The target was MliC, the membrane-bound lysozyme inhibitor of c-type lysozyme, from Bacteroidota.

Target sequence: MKTKLIFTSACLLLMSAMSYAQSVGGKKDKHGCLTSAGYTFSILKNDCVRLFEEKIKLDEVKPKKSYTSFAAVIFSDDQKKAEVFLPGLKSSLILARTGTKGKYAWKRGNLTLSDQNGYELKRGNALIYKAK

Starting minibinder: MSEEEIERMKENKENFQQIEKMLQEIKNSGQPDKEKIEDIKVMLLIQAKFEPKPDPYFLKMMKKALKMLKEIQ

Predicted complex (target, then binder):
């Protein structure tokens, strides 16, 4: 009885210490992604990614400041879903494919990602991000 | 006002009109549509995030949309 109680308490203390060390070592989000090192969670990859390393990046159109921001896009393997990462949002957005072969778009709410003339992201009718 | 500000105001008007249409459609259907409601919440979040200079029209329309969202939930 006493030995089992001591073991259980020691395990809880060790788990608490490990959690504390992780908190001191860097900032992590709810998915365990090290945000201080530029990682964010990708739903489609089910893993942490660094957005500036992604292949598909779109530059802000008509930036509000003297420098631009970028959006990043990750597609599902079958391309039926597009995961869009917008600056200032903590979570990514999954857009569902619509349209016909050769004229696909990915939509959610009033967001539309299209690839007719390079990748373009629109909010309603407004172009907000575009690939170089 | 600058050309940029005029264009943003036109885009804001169009975006809020779409949001209100979607809210009214949910209300008219009489059925809760959790997925459409979440889409509207995302649209409003993005609308607020990308607005550098909220004017009285913008604030009024945000408040109206949030009130309509509360009423249908």
């Amino acid at each position: 009885m006493k030995t089992k109680l001591i073991f259980t308490s020691a395990c809880l203390l060790l788990m608490s210490a490990m959690s504390y060390a992780q908190s001191v070592g860097g900032k992590k989000d709810k998915h365990g992604c090290l945000t201080s090192a530029g990682y964010t969670f990708s739903i489609l990859k089910n893993d942490c990614v660094r957005l500036f390393e992604e292949k598909i990046k779109l530059d802000e159109v008509k930036p509000k400041k003297s420098y631009t921001s970028f959006a990043a896009v990750i597609f599902s393997d079958d391309q039926k879903k597009a995961e869009v990462f917008l600056p200032g949002l903590k979570s990514s957005l999954i857009l569902a494919r619509t349209g016909t072969k050769g004229k696909y778009a990915w939509k959610r709410g009033n967001l539309t990602l299209s690839d007719q003339n390079g990748y373009e992201l629109k909010r309603g009718n407004a172009l907000i991000y575009k690939a170089k | 006002m600058s050309e940029e500000e005029i264009e943003r105001m036109k885009e804001n008007k169009e975006n809020f009109q779409q949001i209100e249409k979607m809210l009214q459609e949910i209300k008219n259907s009489g059925q809760p549509d959790k997925e459409k409601i979440e889409d509207i919440k995302v649209m409003l979040l993005i609308q607020a995030k990308f607005e550098p200079k909220p004017d009285p029209y913008f604030l009024k329309m945000m408040k109206k949309a949030l009130k309509m969202l509360k009423e249908i939930q």

All structures and binding outcomes described here were computational predictions, and none came from an assay.

The first mutant was E4D+E11Y. In its parent, the starting binder, E4 grazed target K62 and E11 rested against target A126, both from helix 1. The pair was a predicted loss for binding. The mutant could not be placed reliably on the target, so neither swap could be singled out, and the parent stayed.

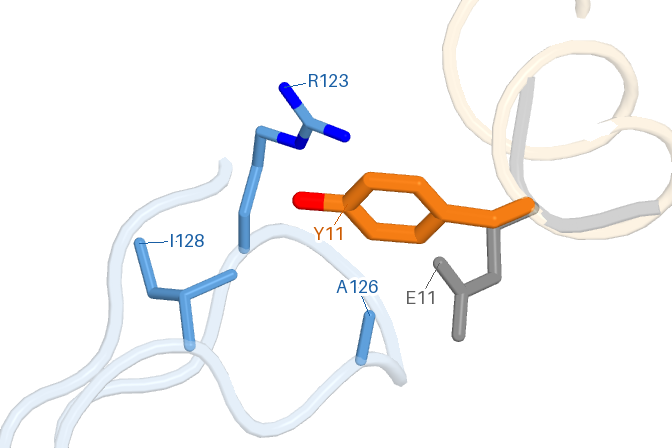
E11Y, overlaid on the parent's pose near target R123, A126 and I128, with the old side chain gray, the new one orange and target residues blue. Only one of the repeated predictions is pictured each time, with dashes for its possible hydrogen bonds; the discussion ignores those that don't recur across predictions.

E11Y+K49V combined the same tyrosine, replacing the glutamate beside target A126, with a swap in helix 2, where K49 brushed target P87 and G88. Predicted recognition of the target was poorer than in the parent. The pose was again uncertain. Tyrosine was common to both mutants, but it had not been tested alone.

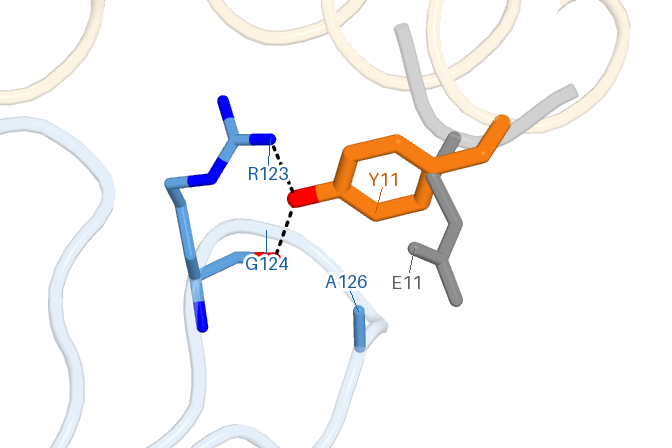
E11Y with target R123, G124 and A126.

In I46L+K60E, the old I46 lay in helix 2 against target L86 and L111, while K60 in helix 3 had no lasting target contact. Compared with the parent, the pair was predicted to enhance affinity, and it became the new parent. L46 touched target L111 and R123, binder Q47 gained a hydrogen bond to R123, and binder F50 now leaned on that arginine too. Binder E60 stayed off the target. Leucine branches farther from the backbone than isoleucine and may have let the helix settle better around R123, although the charge reversal could also have contributed.

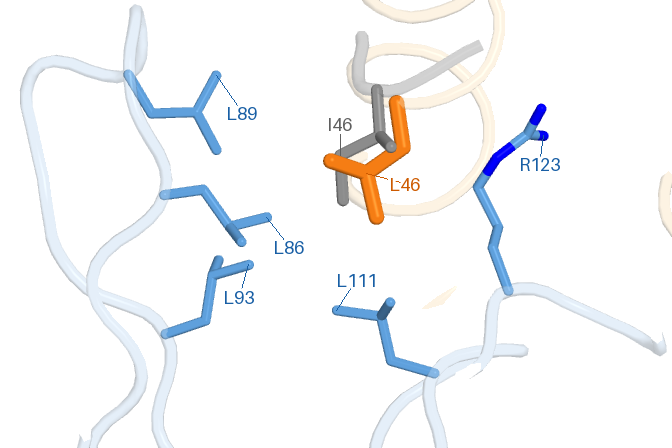
I46L among target L86, L89, L93, L111 and R123.

E14D+L46F shortened a helix 1 glutamate that just reached target N125 and enlarged the leucine lying against target L111 and R123. The variant was dropped, with far worse predicted binding. No dependable pose emerged. A rigid ring may have been too bulky for the leucine's space, but the effect of E14D could not be separated out.

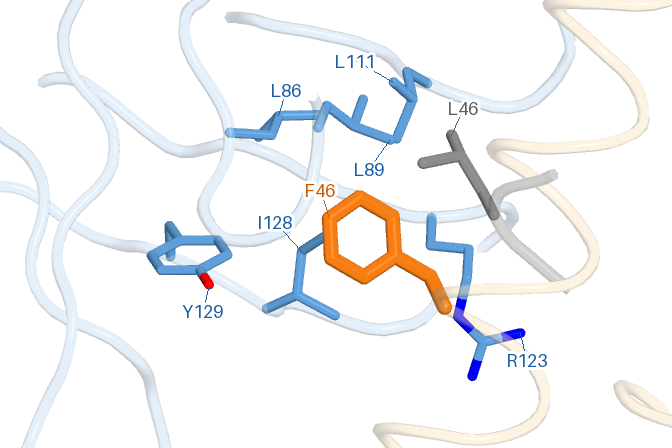
L46F among target L86, L89, L111, R123, I128 and Y129.

L46F+F50W enlarged two residues a turn apart in helix 2: L46, against target L111 and R123, and F50, against target R123 and I128. Modelled association was strongly disfavored relative to the parent, and the binder's placement was unresolved. Both mutants with F46 had now fared badly, which suggested limited room there and left tryptophan's own effect unknown.

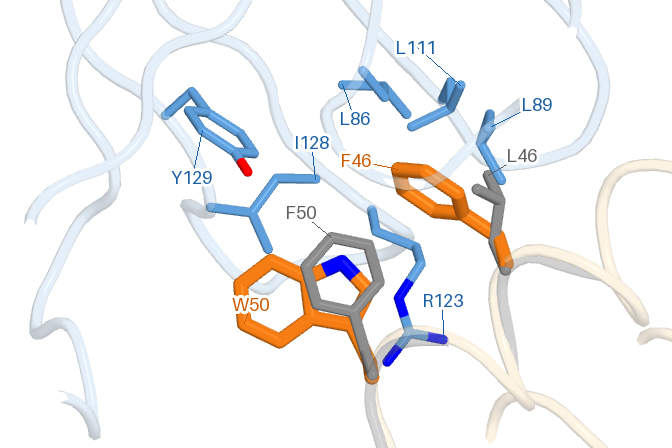
L46F and F50W, overlaid on the parent's pose with target L86, L89, L111, R123, I128 and Y129.

E4K+L46I reversed the charge of a residue that skimmed target K62 and restored isoleucine where L46 met target L111 and R123. This was a loss for predicted binding. K4 had no steady contact. I46 touched target L86 as well as L111 and R123, but binder Q47 lost its hydrogen bond to R123. That bond had arrived with leucine and left with it, suggesting that the shape at 46 mattered more than how many residues it touched. Repulsion between K4 and target K62 may have added to the cost.

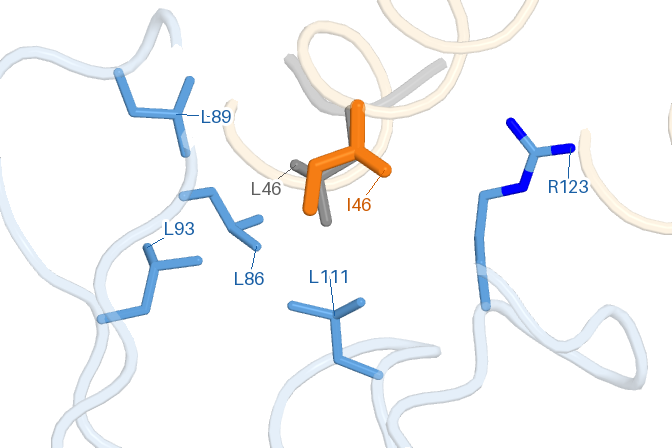
L46I among target L86, L89, L93, L111 and R123.

M43N+K49R changed two helix 2 residues: M43, which lay over target G109 and N110, and K49, which in this parent rested on target L89. Recognition of the target was computed to be poorer than in the parent. R49 formed a salt bridge with the target's E60, but N43 only grazed target N110, and binder F50 lost contact with target R123. The new ion pair apparently did not make up for the lost packing, some of which a short, polar asparagine was ill suited to supply.

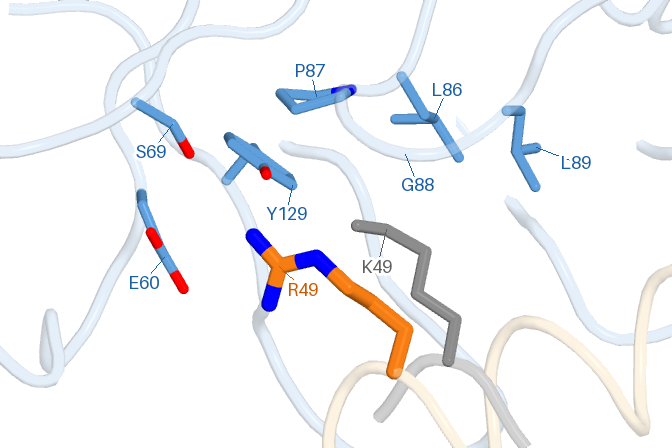
K49R with target E60, S69, L86, P87, G88, L89 and Y129.

M43V+K49R again replaced the methionine over target G109 and N110 and the lysine on target L89. The pair was predicted to reduce affinity sharply, and it gave no trustworthy pose. It differed from the preceding mutant only at 43, so alongside R49, valine fared worse than asparagine. Hydrophobicity alone seemed insufficient, and methionine's reach and compatibility with a helix may both have counted.

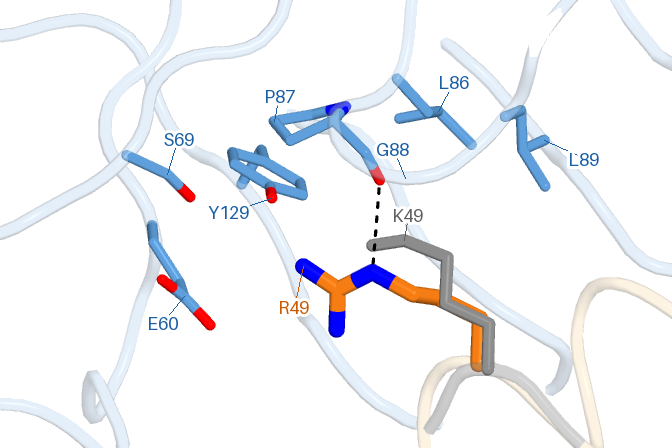
K49R in the M43V+K49R mutant, with target E60, S69, L86, P87, G88, L89 and Y129.

L45A+F50L trimmed two helix 2 side chains, L45 against target L89 and F50 against target R123 and I128. The variant was predicted to bind worse and was set aside. A45 no longer held a target contact, and L50 kept R123 but lost I128. Binder L46 picked up target L89 and a backbone hydrogen bond to R123, yet these gains probably fell short of replacing the missing nonpolar surface.

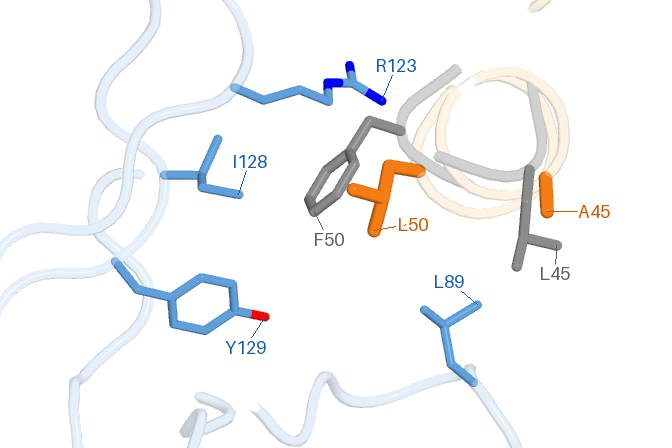
F50L and L45A with target L89, R123, I128 and Y129.

D39N+L45F altered the helix 2 aspartate that formed a salt bridge with target R108 and touched G109, along with the leucine on target L89. For this binder, predicted association was far less favorable than for the parent. The model could not settle on a pose. Neutral asparagine cannot form that salt bridge, and phenylalanine may have crowded L89, so either swap could have been responsible.

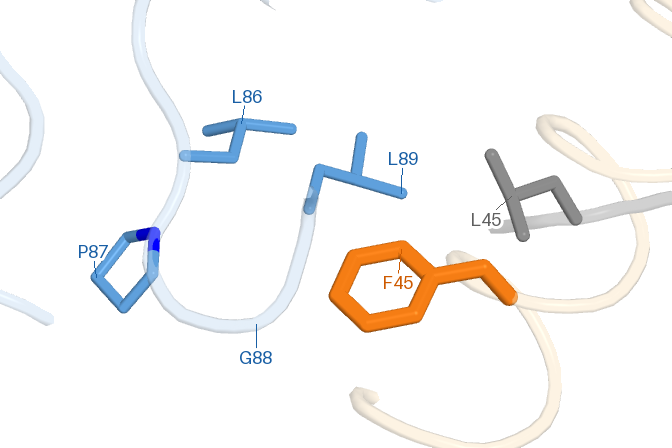
L45F beside target L86, P87, G88 and L89.

L46I+K49F replaced the leucine against target L111 and R123 and the lysine against target L89. The pair was a large predicted loss for binding, with no credible pose to inspect. Isoleucine had already appeared in a weaker mutant, and a bulky ring beside the target's P87–L89 loop may have compounded the problem.

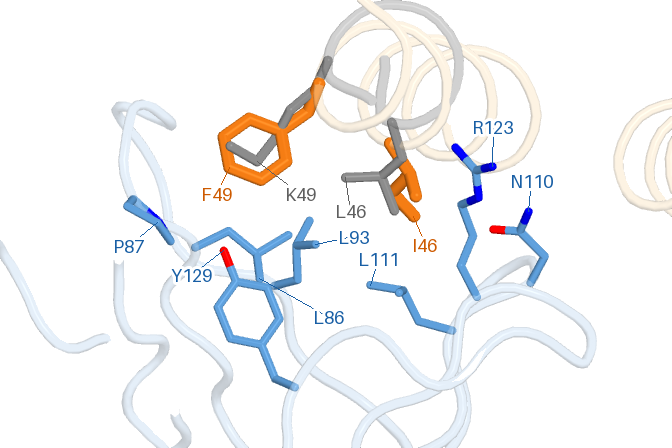
L46I and K49F with target L86, P87, L93, N110, L111, R123 and Y129.

In K49V+L66K, the old K49 rested on target L89, and L66 in helix 3 made no regular target contact. Predicted recognition was improved over the parent, and both swaps were carried forward. V49 lightly touched target P87, G88 and L89, while K66 stayed clear. A small, uncharged side chain may have suited this nonpolar loop, but such light contacts did not fully explain the gain, and L66K might have acted indirectly.

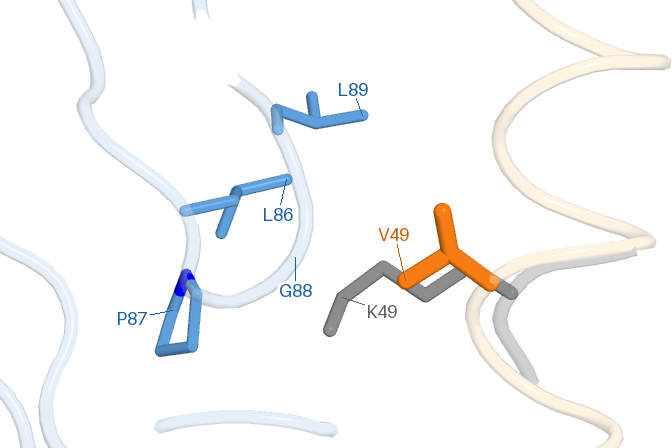
K49V beside target L86, P87, G88 and L89.

E14K+L46V reversed the charge of the glutamate that brushed target N125 and shortened the leucine on target L111 and R123. Compared with the parent, it was expected to reduce affinity. K14 made no persistent contact, while V46 kept both of leucine's partners. Valine may have filled the space less snugly, though the contacts alone did not reveal the cause.

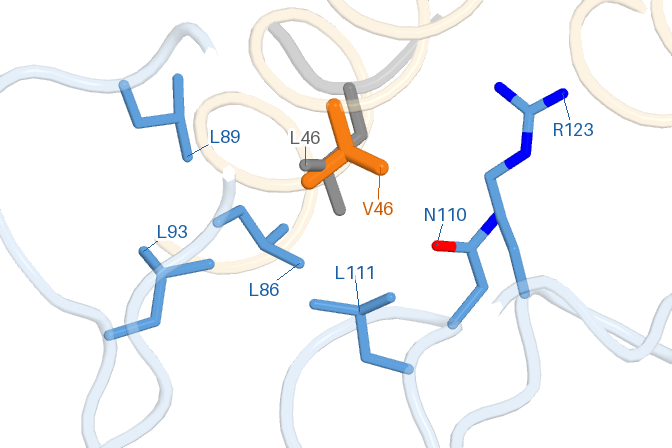
L46V among target L86, L89, L93, N110, L111 and R123.

E11Y+K21E made two swaps in helix 1, where E11 touched target A126 and K21 had no stable target contact. The variant was a keeper, predicted to bind better, and became the parent. Y11 lay against both N125 and A126 of the target, binder E14 gained a hydrogen bond to N125, and E21 remained off the interface. The broad ring may have steadied the helix against this turn of the target. Since E11Y had appeared in two weaker mutants of the starting binder, even with K49V, any benefit seemed to depend on the surrounding sequence, possibly including E21.

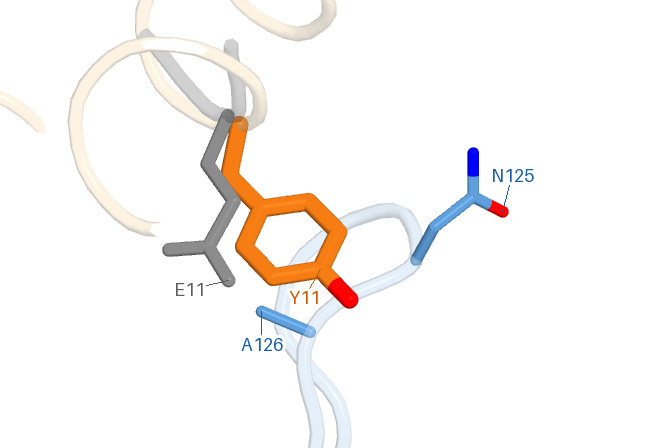
E11Y beside target N125 and A126.

M9A+Q31V changed a helix 1 residue and a loop residue, neither in steady contact with the target. Computed association was heavily disfavored relative to the parent, and the pose became unreliable. Interface contacts offered no explanation, though the swaps might have disturbed the binder's own fold.

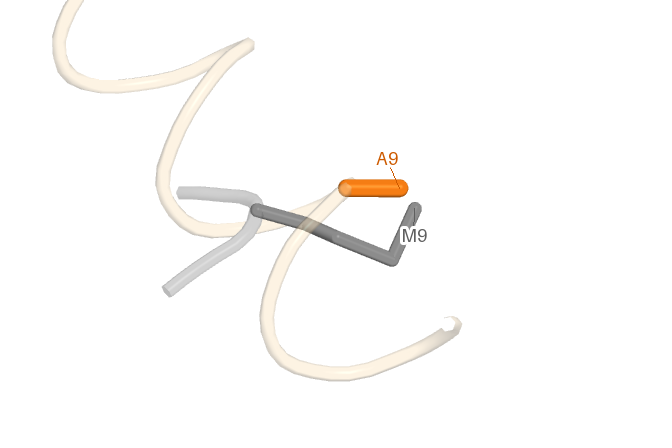
M9A, with no target residue close enough to be drawn.

Q18E+L46V added a charge in helix 1, where Q18 grazed target N110, and shortened the leucine against target L111 and R123. It was a major loss for predicted binding. V46 again kept both partners, but E18 had no steady contact and helix 1 lost much of its hold. Binder E7 lost a salt bridge to target K62, E14 lost its hydrogen bond to target N125, and Y11 traded N125 for target R123. This pattern suggested that helix 1 had shifted, though neither swap was isolated as the cause.

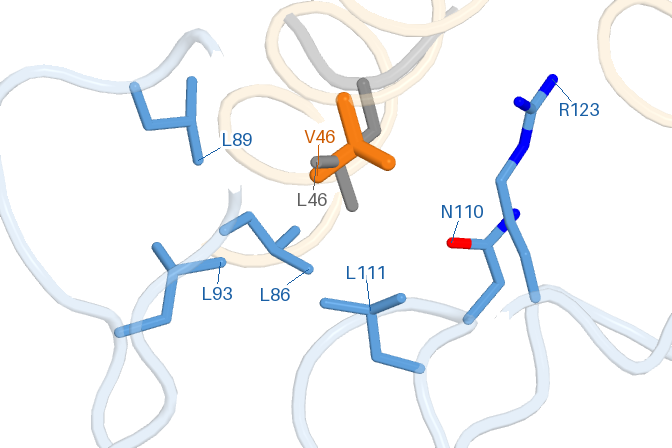
L46V in the Q18E+L46V mutant, among target L86, L89, L93, N110, L111 and R123.

E7Q+D55N neutralized two acids: E7 in helix 1, which paired with target K62, and D55 in a loop, which had no consistent target contact. Modelled recognition was much poorer than in the parent, and no firm pose was found. Removing the charge that paired with K62 was a plausible cause, but D55N may also have mattered.

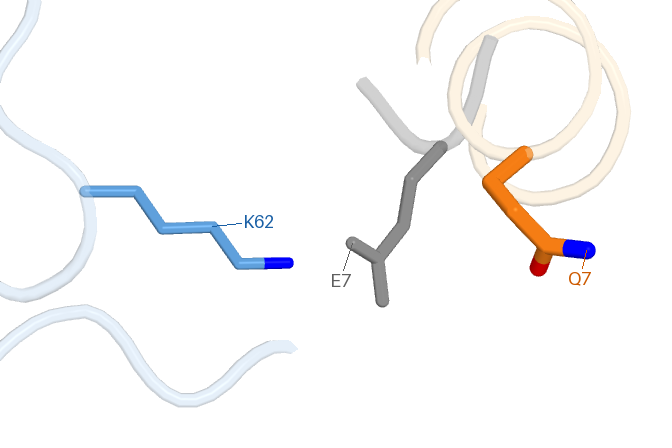
E7Q near target K62.

N12K+E51F replaced a helix 1 asparagine that skimmed target R123 and a loop glutamate that skimmed target K64. The pair was predicted to reduce affinity greatly, leaving the binder's position in doubt. It added a positive charge near an arginine and removed a negative one near a lysine, both likely unfavorable.

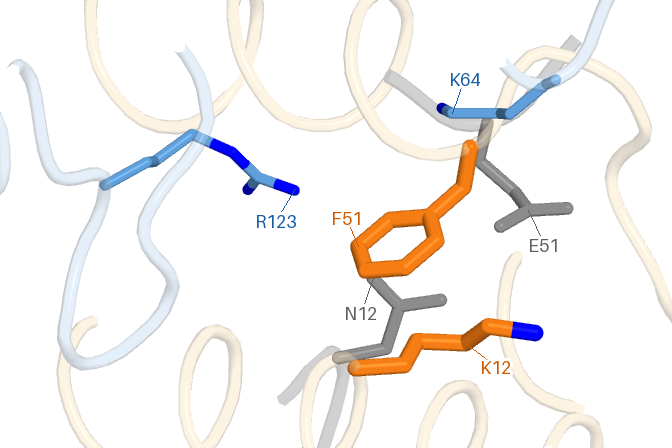
E51F and N12K, overlaid on the parent's pose with target K64 and R123.

Y11F+E51Q removed the hydroxyl from the ring lying on target N125 and A126 and the charge from the glutamate near target K64. The variant was discarded, as it was predicted to bind far worse, and it yielded no convincing pose. Both mutants lacking E51 had fared badly, hinting that its charge mattered despite its faint contact. A role for the tyrosine hydroxyl remained possible.

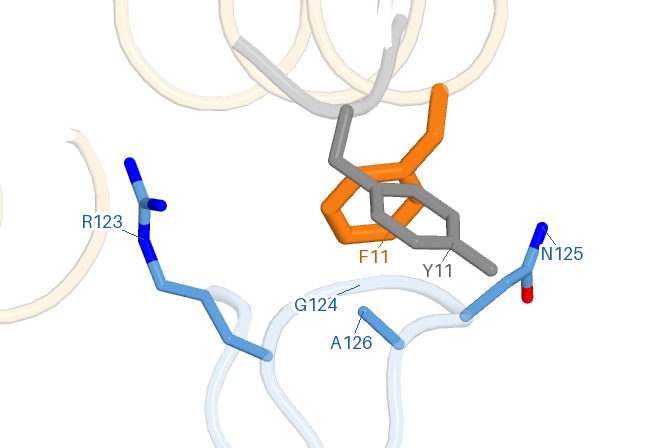
Y11F with target R123, G124, N125 and A126.

The best design overall was E11Y+K21E+I46L+K49V+K60E+L66K. It had a confidently modelled interface and was predicted to bind far better than the starting binder.

Final sequence: MSEEEIERMKYNKENFQQIEEMLQEIKNSGQPDKEKIEDIKVMLLLQAVFEPKPDPYFLEMMKKAKKMLKEIQ

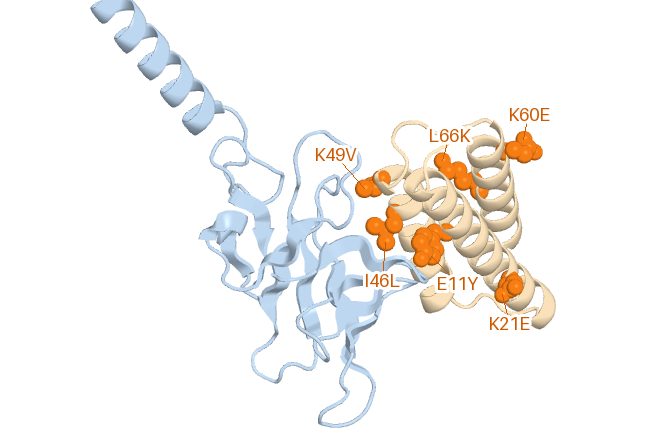
The whole final complex, with the target pale blue, the binder pale orange and side chains that differ from the start as orange spheres.

The predictions favored a binder whose helix 2 laid well-fitted nonpolar side chains on MliC: V42 on target L93, M43 on G109 and N110, L45 on L89, L46 on L111 and R123, and a small V49 on G88 and L89. F50 covered target R123, I128 and Y129 and made a backbone hydrogen bond to K64. Position 46 gave the most consistent signal, as every mutant that exchanged its leucine for isoleucine, valine or phenylalanine was predicted to bind worse.

Around this core, the favored design offered acids to the target's basic residues, with D39 at R108, E7 at K62 and E51 near K64. It also had hydrogen bonds from Q47 to target R123 and from E14 to target N125, with Y11 lying on N125 and A126. The predictions argued against larger rings at 45, 46, 49 or 50, trimming 43, 45 or 50, neutralizing those acids, and adding lysine near the target's basic residues. Because swaps came in pairs, these preferences were inferences, and even positions away from the interface could not be assumed free to change.